# Designing a minibinder against a Nocardioides dehydratase

An arginine stands out on one helix of this site, a long, positively charged side chain next to a patch of aromatic and aliphatic residues. The site also takes in a second helical stretch and an exposed strand edge. The target was a dehydratase from an unclassified Nocardioides, and the binder was an 80-residue miniprotein.

Target sequence: MIAADLAPGAVLSLECPTITRTALALYAGASGDHNPVHIDIDACRAVGIDDVFAHGMLSMAYLGRLLTDSFPQQSVRSFEVRFTAITPVNASPTCHATVTDVEDGHAHLDLSVQLPDGTETLRGRAVVSLP

Starting binder: GEYYITPNGVSLRADGYEGILQEIEEEEDYIVFRFIPLFEEVNEEEVKEKMRRAYENLKKLVPNREIELDFEKKEIVVRR

Backbone model:
Amino acid sequence: MIAADLAPGAVLSLECPTITRTALALYAGASGDHNPVHIDIDACRAVGIDDVFAHGMLSMAYLGRLLTDSFPQQSVRSFEVRFTAITPVNASPTCHATVTDVEDGHAHLDLSVQLPDGTETLRGRAVVSLP
Amino acid sequence: GEYYITPNGVSLRADGYEGILQEIEEEEDYIVFRFIPLFEEVNEEEVKEKMRRAYENLKKLVPNREIELDFEKKEIVVRR
């Protein structure tokens, strides 16, 4: 959990696990999101995508863990994302949260997830209350 | 909540119903599912219910693996 010295420009990060085919199959089962584009390469190719790819919610969950590793659950006031690119199978993304403003006891965060080649897969924002 | 991918991206706001995110991390000898409640409105019973559903789904999917459910850590561990 991050100390009260949080200031604009601070960057928090989390290196995500490699997202393997086995992980996606088990995640589909556990989460109940059985969309075939995460499981079935033939379904992907039928719509012009070369291979299966990660659930967008999985990448959002890694951003969520970055937030709860840094701030208490009850402090998160809003959390929203927009998916900007596919996260390919076997990717190892990196999550970032950048403090853009601290006012009225709240920190405003710009969020992003990037692949090793620099491609942004998620962009978002969060507001967290501070002690 | 429902979730769709489009050529222009996907927008999703986490809220009370969608306030519990679920992740997976694969290690050499085990796989961990973590449940990440985000908002004050999300209570412990909601987290436990989501975990129980995930556990039951996993028991069906990999019935011969050892699966441990830990409500305190908000984790499910699947072992070889």

All structures and binding outcomes here were computed predictions, and none was measured. In each round, a script made one substitution in the best design so far, and the result was compared with that design.

## The glutamates beside the target's Arg65

The first round tried E23L, and the modelled interface deteriorated sharply. Glu23, on the binder's first strand, had lain against the target's Tyr62 and Arg65 and formed a salt bridge with the arginine. Leucine offers hydrocarbon surface but no charge, so losing that pairing was a plausible cause. The variant could not be placed reliably on the target, which left the explanation tentative. Glu23 stayed.

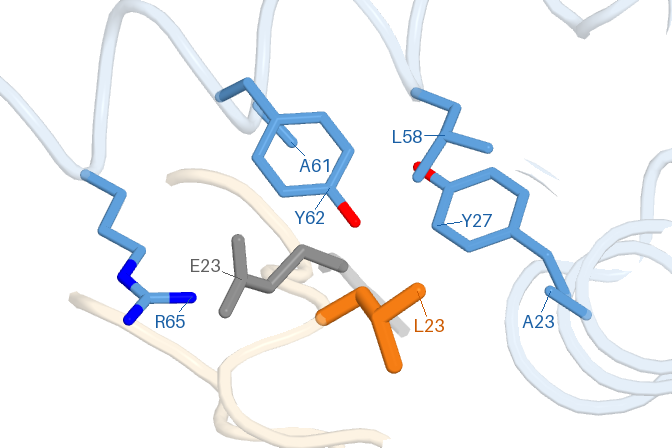
E23L near the target's Tyr62 and Arg65, with the old side chain in gray, the new one in orange and target residues in blue. The close-ups each come from a single predicted structure, whose polar contacts are dashed; only those that persist from model to model count as bonds in the text.

E25I, further along the same strand, also ranked far worse. The binder's Glu25 had touched the target's Pro17 and made its own salt bridge to Arg65, whereas isoleucine only grazed the arginine. Some packing was gained around the target's Leu26 and Tyr27, but the binder's Ile36 lost contact with Ala61. A branched hydrophobe seemed a poor substitute for a flexible, polar side chain here, and it was dropped.

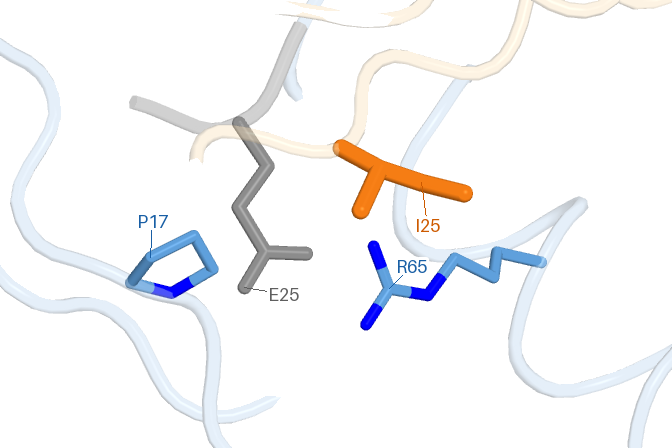
E25I with the target's Pro17 and Arg65.

## The loop near the target's Gln73

V42A was predicted to weaken binding greatly. Val42, in the loop after the binder's second strand, had hydrogen-bonded to the target's Gln73 through its backbone, while alanine made no lasting contact. Since alanine has the same backbone groups, the effect was probably indirect, with the valine side chain helping to hold the loop in position. Valine was retained.

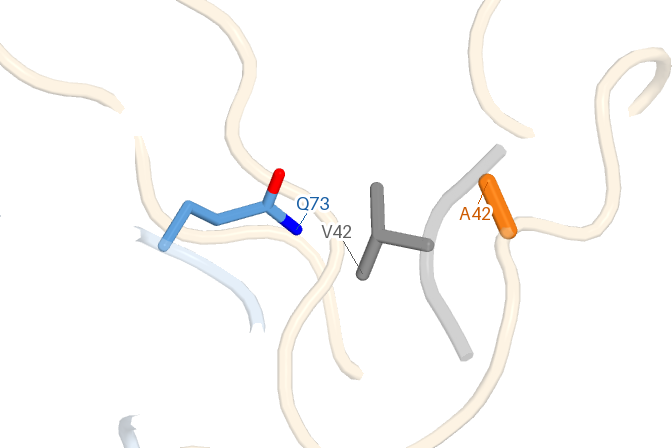
V42A beside the target's Gln73.

## The helical surface at the target's Tyr27

With Q22M, the modelled interface improved. Gln22, on the binder's first strand, had rested on the target's Tyr27 and Ser31, with a backbone hydrogen bond to Tyr27. Methionine preserved all of this and reached Ala30 too, and the binder's Phe33 gained contact with Tyr27. A flexible, nonpolar side chain probably suited the aromatic ring and the alanine methyl group better than an amide did. Met22 became part of the best design so far.

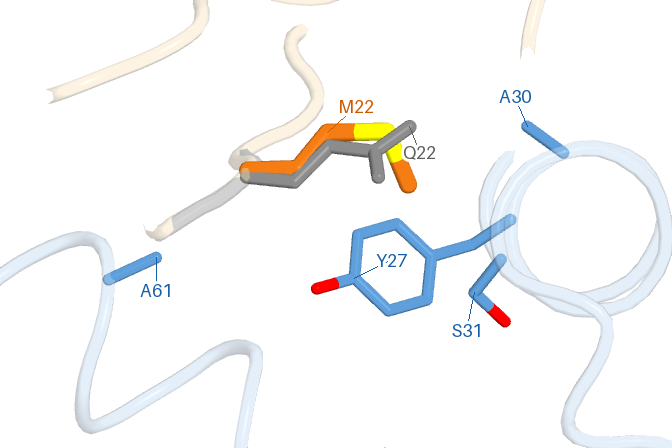
Q22M among the target's Tyr27, Ala30 and Ser31.

## The loops along the target's strand edge

The next round, F39H, ranked worse. The binder's Phe39 had spread across the target's Val76, Arg77, Ser78 and Phe79 while its backbone bonded to Gln73. Histidine held on to a backbone hydrogen bond with Gln73 but lost the packing. Its smaller, more polar ring apparently could not cover the same surface, so phenylalanine remained.

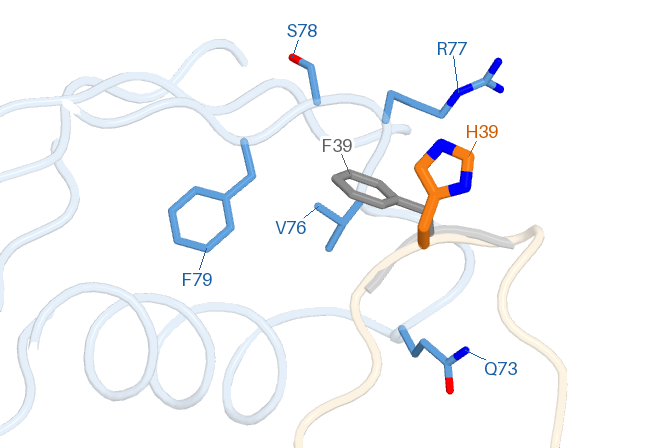
F39H with the target's Gln73 and the stretch from Val76 to Phe79.

L12A left the ranking essentially unchanged. Leu12, in a loop near the binder's N-terminus, had touched the target's Met57 and Met60, and alanine had no consistent contact. Removing hydrophobic packing usually costs something, so these contacts may have been peripheral. With no advantage to the substitution, leucine was kept.

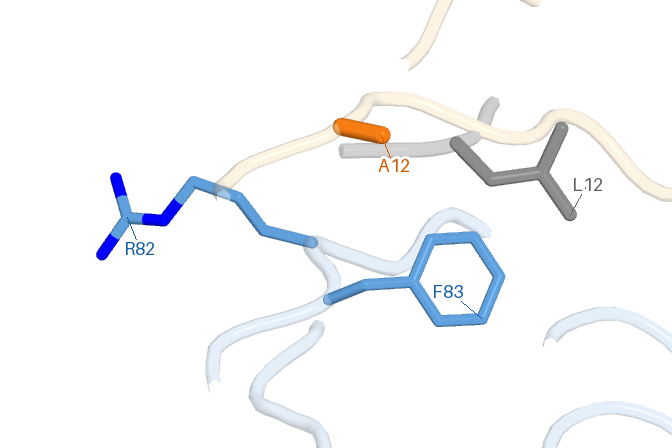
L12A near the target's Arg82 and Phe83, with the old binder laid onto the new pose.

## The hydrophobic patch around the target's Leu26 and Leu58

I24V was predicted to strengthen binding. On the binder's first strand, Ile24 had nestled against the target's Ala23, Tyr27 and Leu58, with a backbone hydrogen bond to Tyr62. Valine kept the same partners despite being one carbon smaller. Elsewhere, the binder's Ile31 met the target's Thr22, and the binder's Val78 met Leu26. The trimmed side chain may have let the surrounding surfaces settle closer while preserving the beta-branching that suits a strand. Val24 was carried forward alongside Met22.

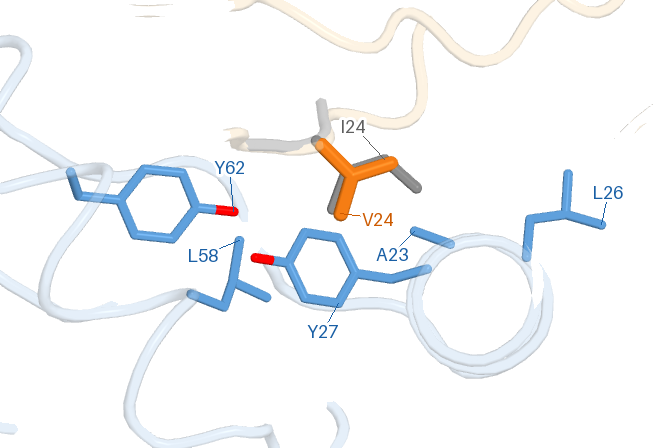
I24V surrounded by the target's Ala23, Leu26, Tyr27, Leu58 and Tyr62.

The modelled interface deteriorated with F33A. Phe33, on the binder's second strand, had covered the target's Leu26, Tyr27 and Ala30, and alanine made no stable contact in its place. The binder's Met22 also lost its backbone hydrogen bond to Tyr27, and Val24 came away from Leu58. This suggested that the ring supported neighbouring interactions as well as burying surface itself. Phe33 was left in place.

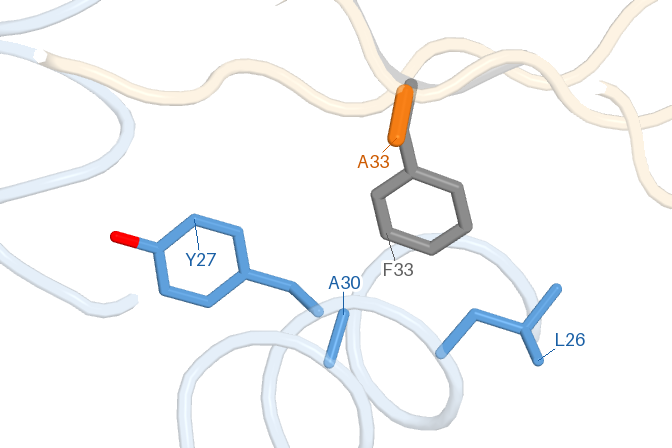
F33A opposite the target's Leu26, Tyr27 and Ala30.

## The rim by the target's Pro17

E25Y ranked far below the best design so far. By this round, the binder's Glu25 was touching the target's Pro17 without its earlier salt bridge. Tyrosine leaned on Arg65 instead, and the binding pose shifted. New hydrogen bonds formed to the target's Arg65 and Thr68, but the binder's Val10 and Leu12 lost their backbone pairing with Val81 and Phe79.

A broken salt bridge therefore could not account for both substitutions at position 25. Isoleucine and tyrosine each gave up the Pro17 contact and replaced a flexible acid with a more hydrophobic group, which may have fitted this rim poorly. Glutamate stayed.

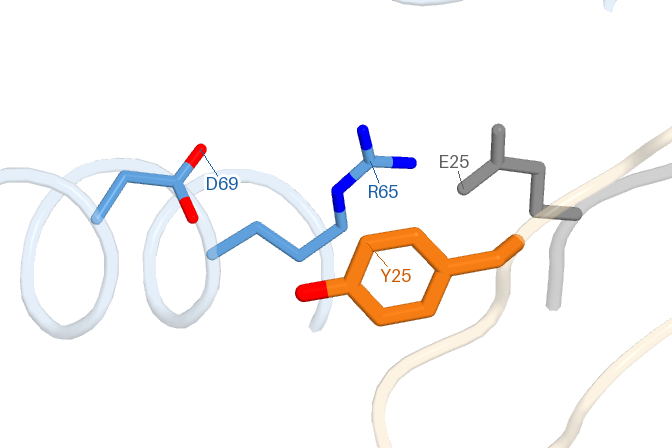
E25Y with the target's Arg65 and Asp69, showing the old binder laid onto the new pose.

## The binder's helix and second strand

V62P was expected to weaken binding. Val62, in the loop just after the binder's first helix, had touched the target's Leu26. Proline did not maintain that contact, and the binder's Leu61 and Val78 lost theirs with Leu26 as well. Proline restricts the backbone and lacks an amide hydrogen, so it may have distorted the end of the helix and displaced this hydrophobic cluster. It was not adopted.

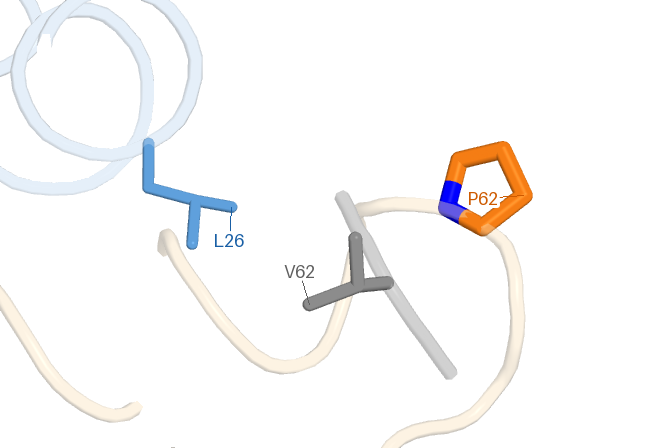
V62P next to the target's Leu26.

I36K brought a large deterioration in the modelled interface. Ile36, on the binder's second strand, had lain along the target's Ala61, Gly64, Arg65 and Thr68, but lysine merely brushed Thr68 and Gln73. The binder's Phe39 and Val42 each lost a backbone hydrogen bond to Gln73, and a restored salt bridge from Glu25 did not compensate. The shallow surface left by the target's alanine and glycine probably suited a compact hydrophobe, while lysine also brought positive charge near Arg65. Isoleucine remained.

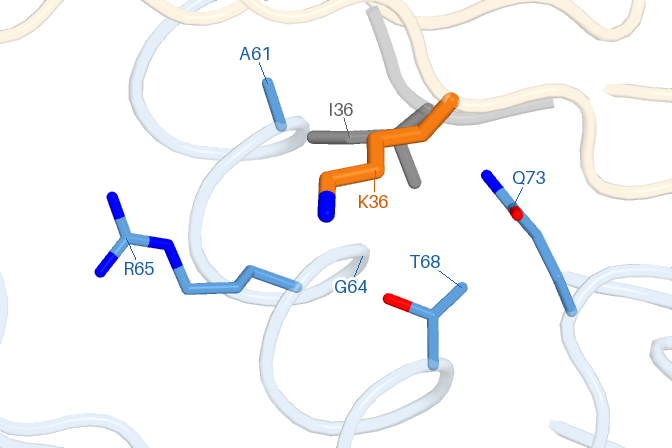
I36K with the target's Ala61, Gly64, Arg65, Thr68 and Gln73.

## Polar contacts at the target's Glu80, Gln73 and Thr20

S11D ranked better. Ser11, in the binder's loop along the target's strand edge, had hydrogen-bonded to Glu80. Aspartate sat against that glutamate without the bond, bringing like charges together, and the binder's Leu38 gained contact with the target's Thr68. These contacts did not readily explain the gain, since neighbouring acids would normally repel. Asp11 joined Met22 and Val24 in the best design so far.

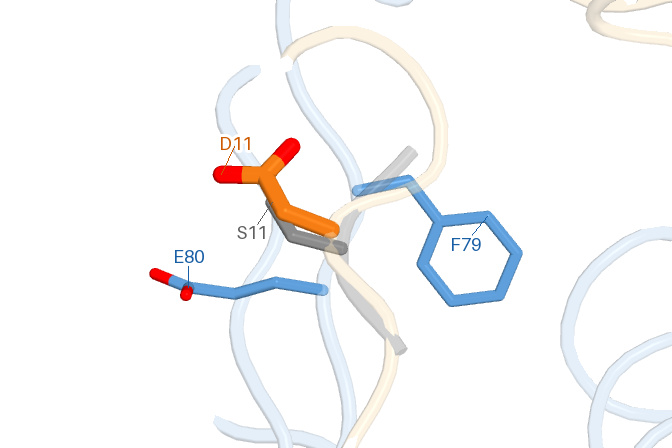
S11D beside the target's Phe79 and Glu80.

For P37N, the prediction was weaker binding. Pro37, at the end of the binder's second strand, had rested against the target's Gln73, and asparagine exchanged that packing for a backbone hydrogen bond. Further away, the binder's Val10 lost contact with the target's Met60 and Phe83, and Leu12 lost Met60. Proline's rigidity may have helped set the binder's angle on the target, a role the new bond could not replace. Proline was retained.

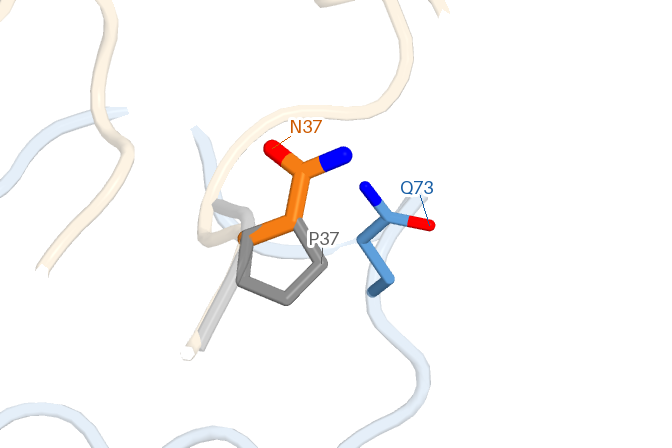
P37N at the target's Gln73.

E26H made no appreciable difference to the ranking. Both glutamate and histidine, at this position on the binder's first strand, touched the target's Thr20 and hydrogen-bonded to it. The negative charge thus seemed dispensable when another polar group could make the bond. The design kept Glu26.

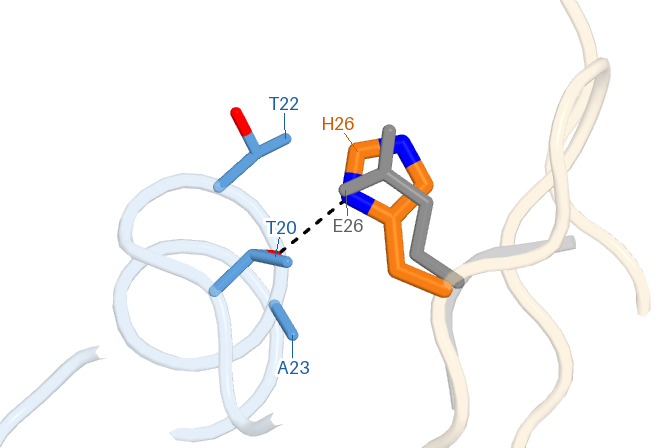
E26H near the target's Thr20, Thr22 and Ala23.

## The target's surface from Val76 to Phe79

F39G caused the modelled interface to deteriorate. Glycine kept the binder's backbone pairing with the target's Gln73, but the packing of Phe39 from Val76 to Phe79 vanished and the binder moved. In the new pose, its Asp11 formed a salt bridge with the target's Arg82, while its Val10 lost both Met60 and the backbone bond to Val81. The ring had probably helped fix the binder's position along the strand, and the substitution was discarded.

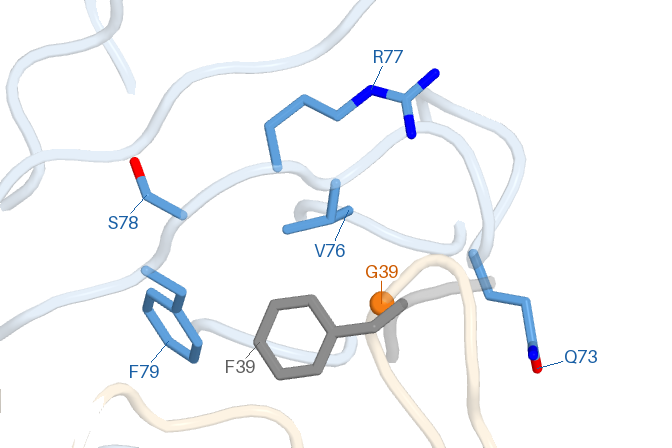
F39G with the target's Gln73, Val76, Arg77, Ser78 and Phe79.

F39L likewise ranked worse. Leucine preserved a backbone hydrogen bond to the target's Gln73 but none of phenylalanine's packing from Val76 to Phe79, and a new contact between the binder's Ile5 and the target's Phe83 did not offset the loss. Hydrophobicity alone appeared insufficient. Together with histidine and glycine, this pointed to a need for a broad, flat, nonpolar ring, and Phe39 stayed.

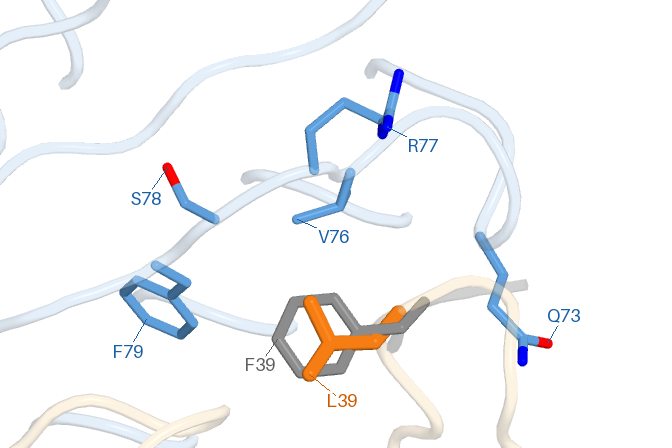
F39L facing the target's Gln73 and the stretch from Val76 to Phe79.

## The whole interface

The best design overall combined S11D, Q22M and I24V. It ranked far better than the starting binder, and its interface was predicted with confidence.

Final binder: GEYYITPNGVDLRADGYEGILMEVEEEEDYIVFRFIPLFEEVNEEEVKEKMRRAYENLKKLVPNREIELDFEKKEIVVRR

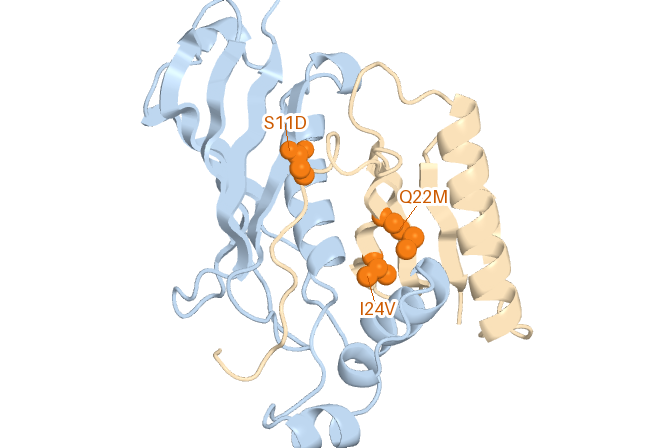
The final complex, with the target in pale blue, the binder in pale orange and the side chains that differ from the start as orange spheres.

## What this target wants from a binder

The predictions favored well-fitted nonpolar side chains on the target's helices. Around Leu26, Tyr27, Ala30 and Leu58, that meant methionine at binder position 22, valine at 24, phenylalanine at 33 and valine at 62. The surface near the target's Ala61 and Gly64 suited isoleucine at 36.

Near the target's Arg65, the models preferred glutamate at binder positions 23 and 25, with the more persistent salt bridge coming from 23. From Gln73 along the strand edge, they favored Pro37, Phe39 and Val42 in the binder, along with backbone pairing from its residues 10 and 12. Aspartate at 11 was preferred for unclear reasons, while alanine at 12 and histidine at 26 were tolerated.

The predictions argued against hydrophobic replacements for the glutamates at 23 and 25, lysine at 36, proline at 62, asparagine at 37, and smaller side chains at 33, 39 or 42. A new hydrogen bond or salt bridge was not enough to improve a modelled interface when established packing or backbone pairing was lost with it.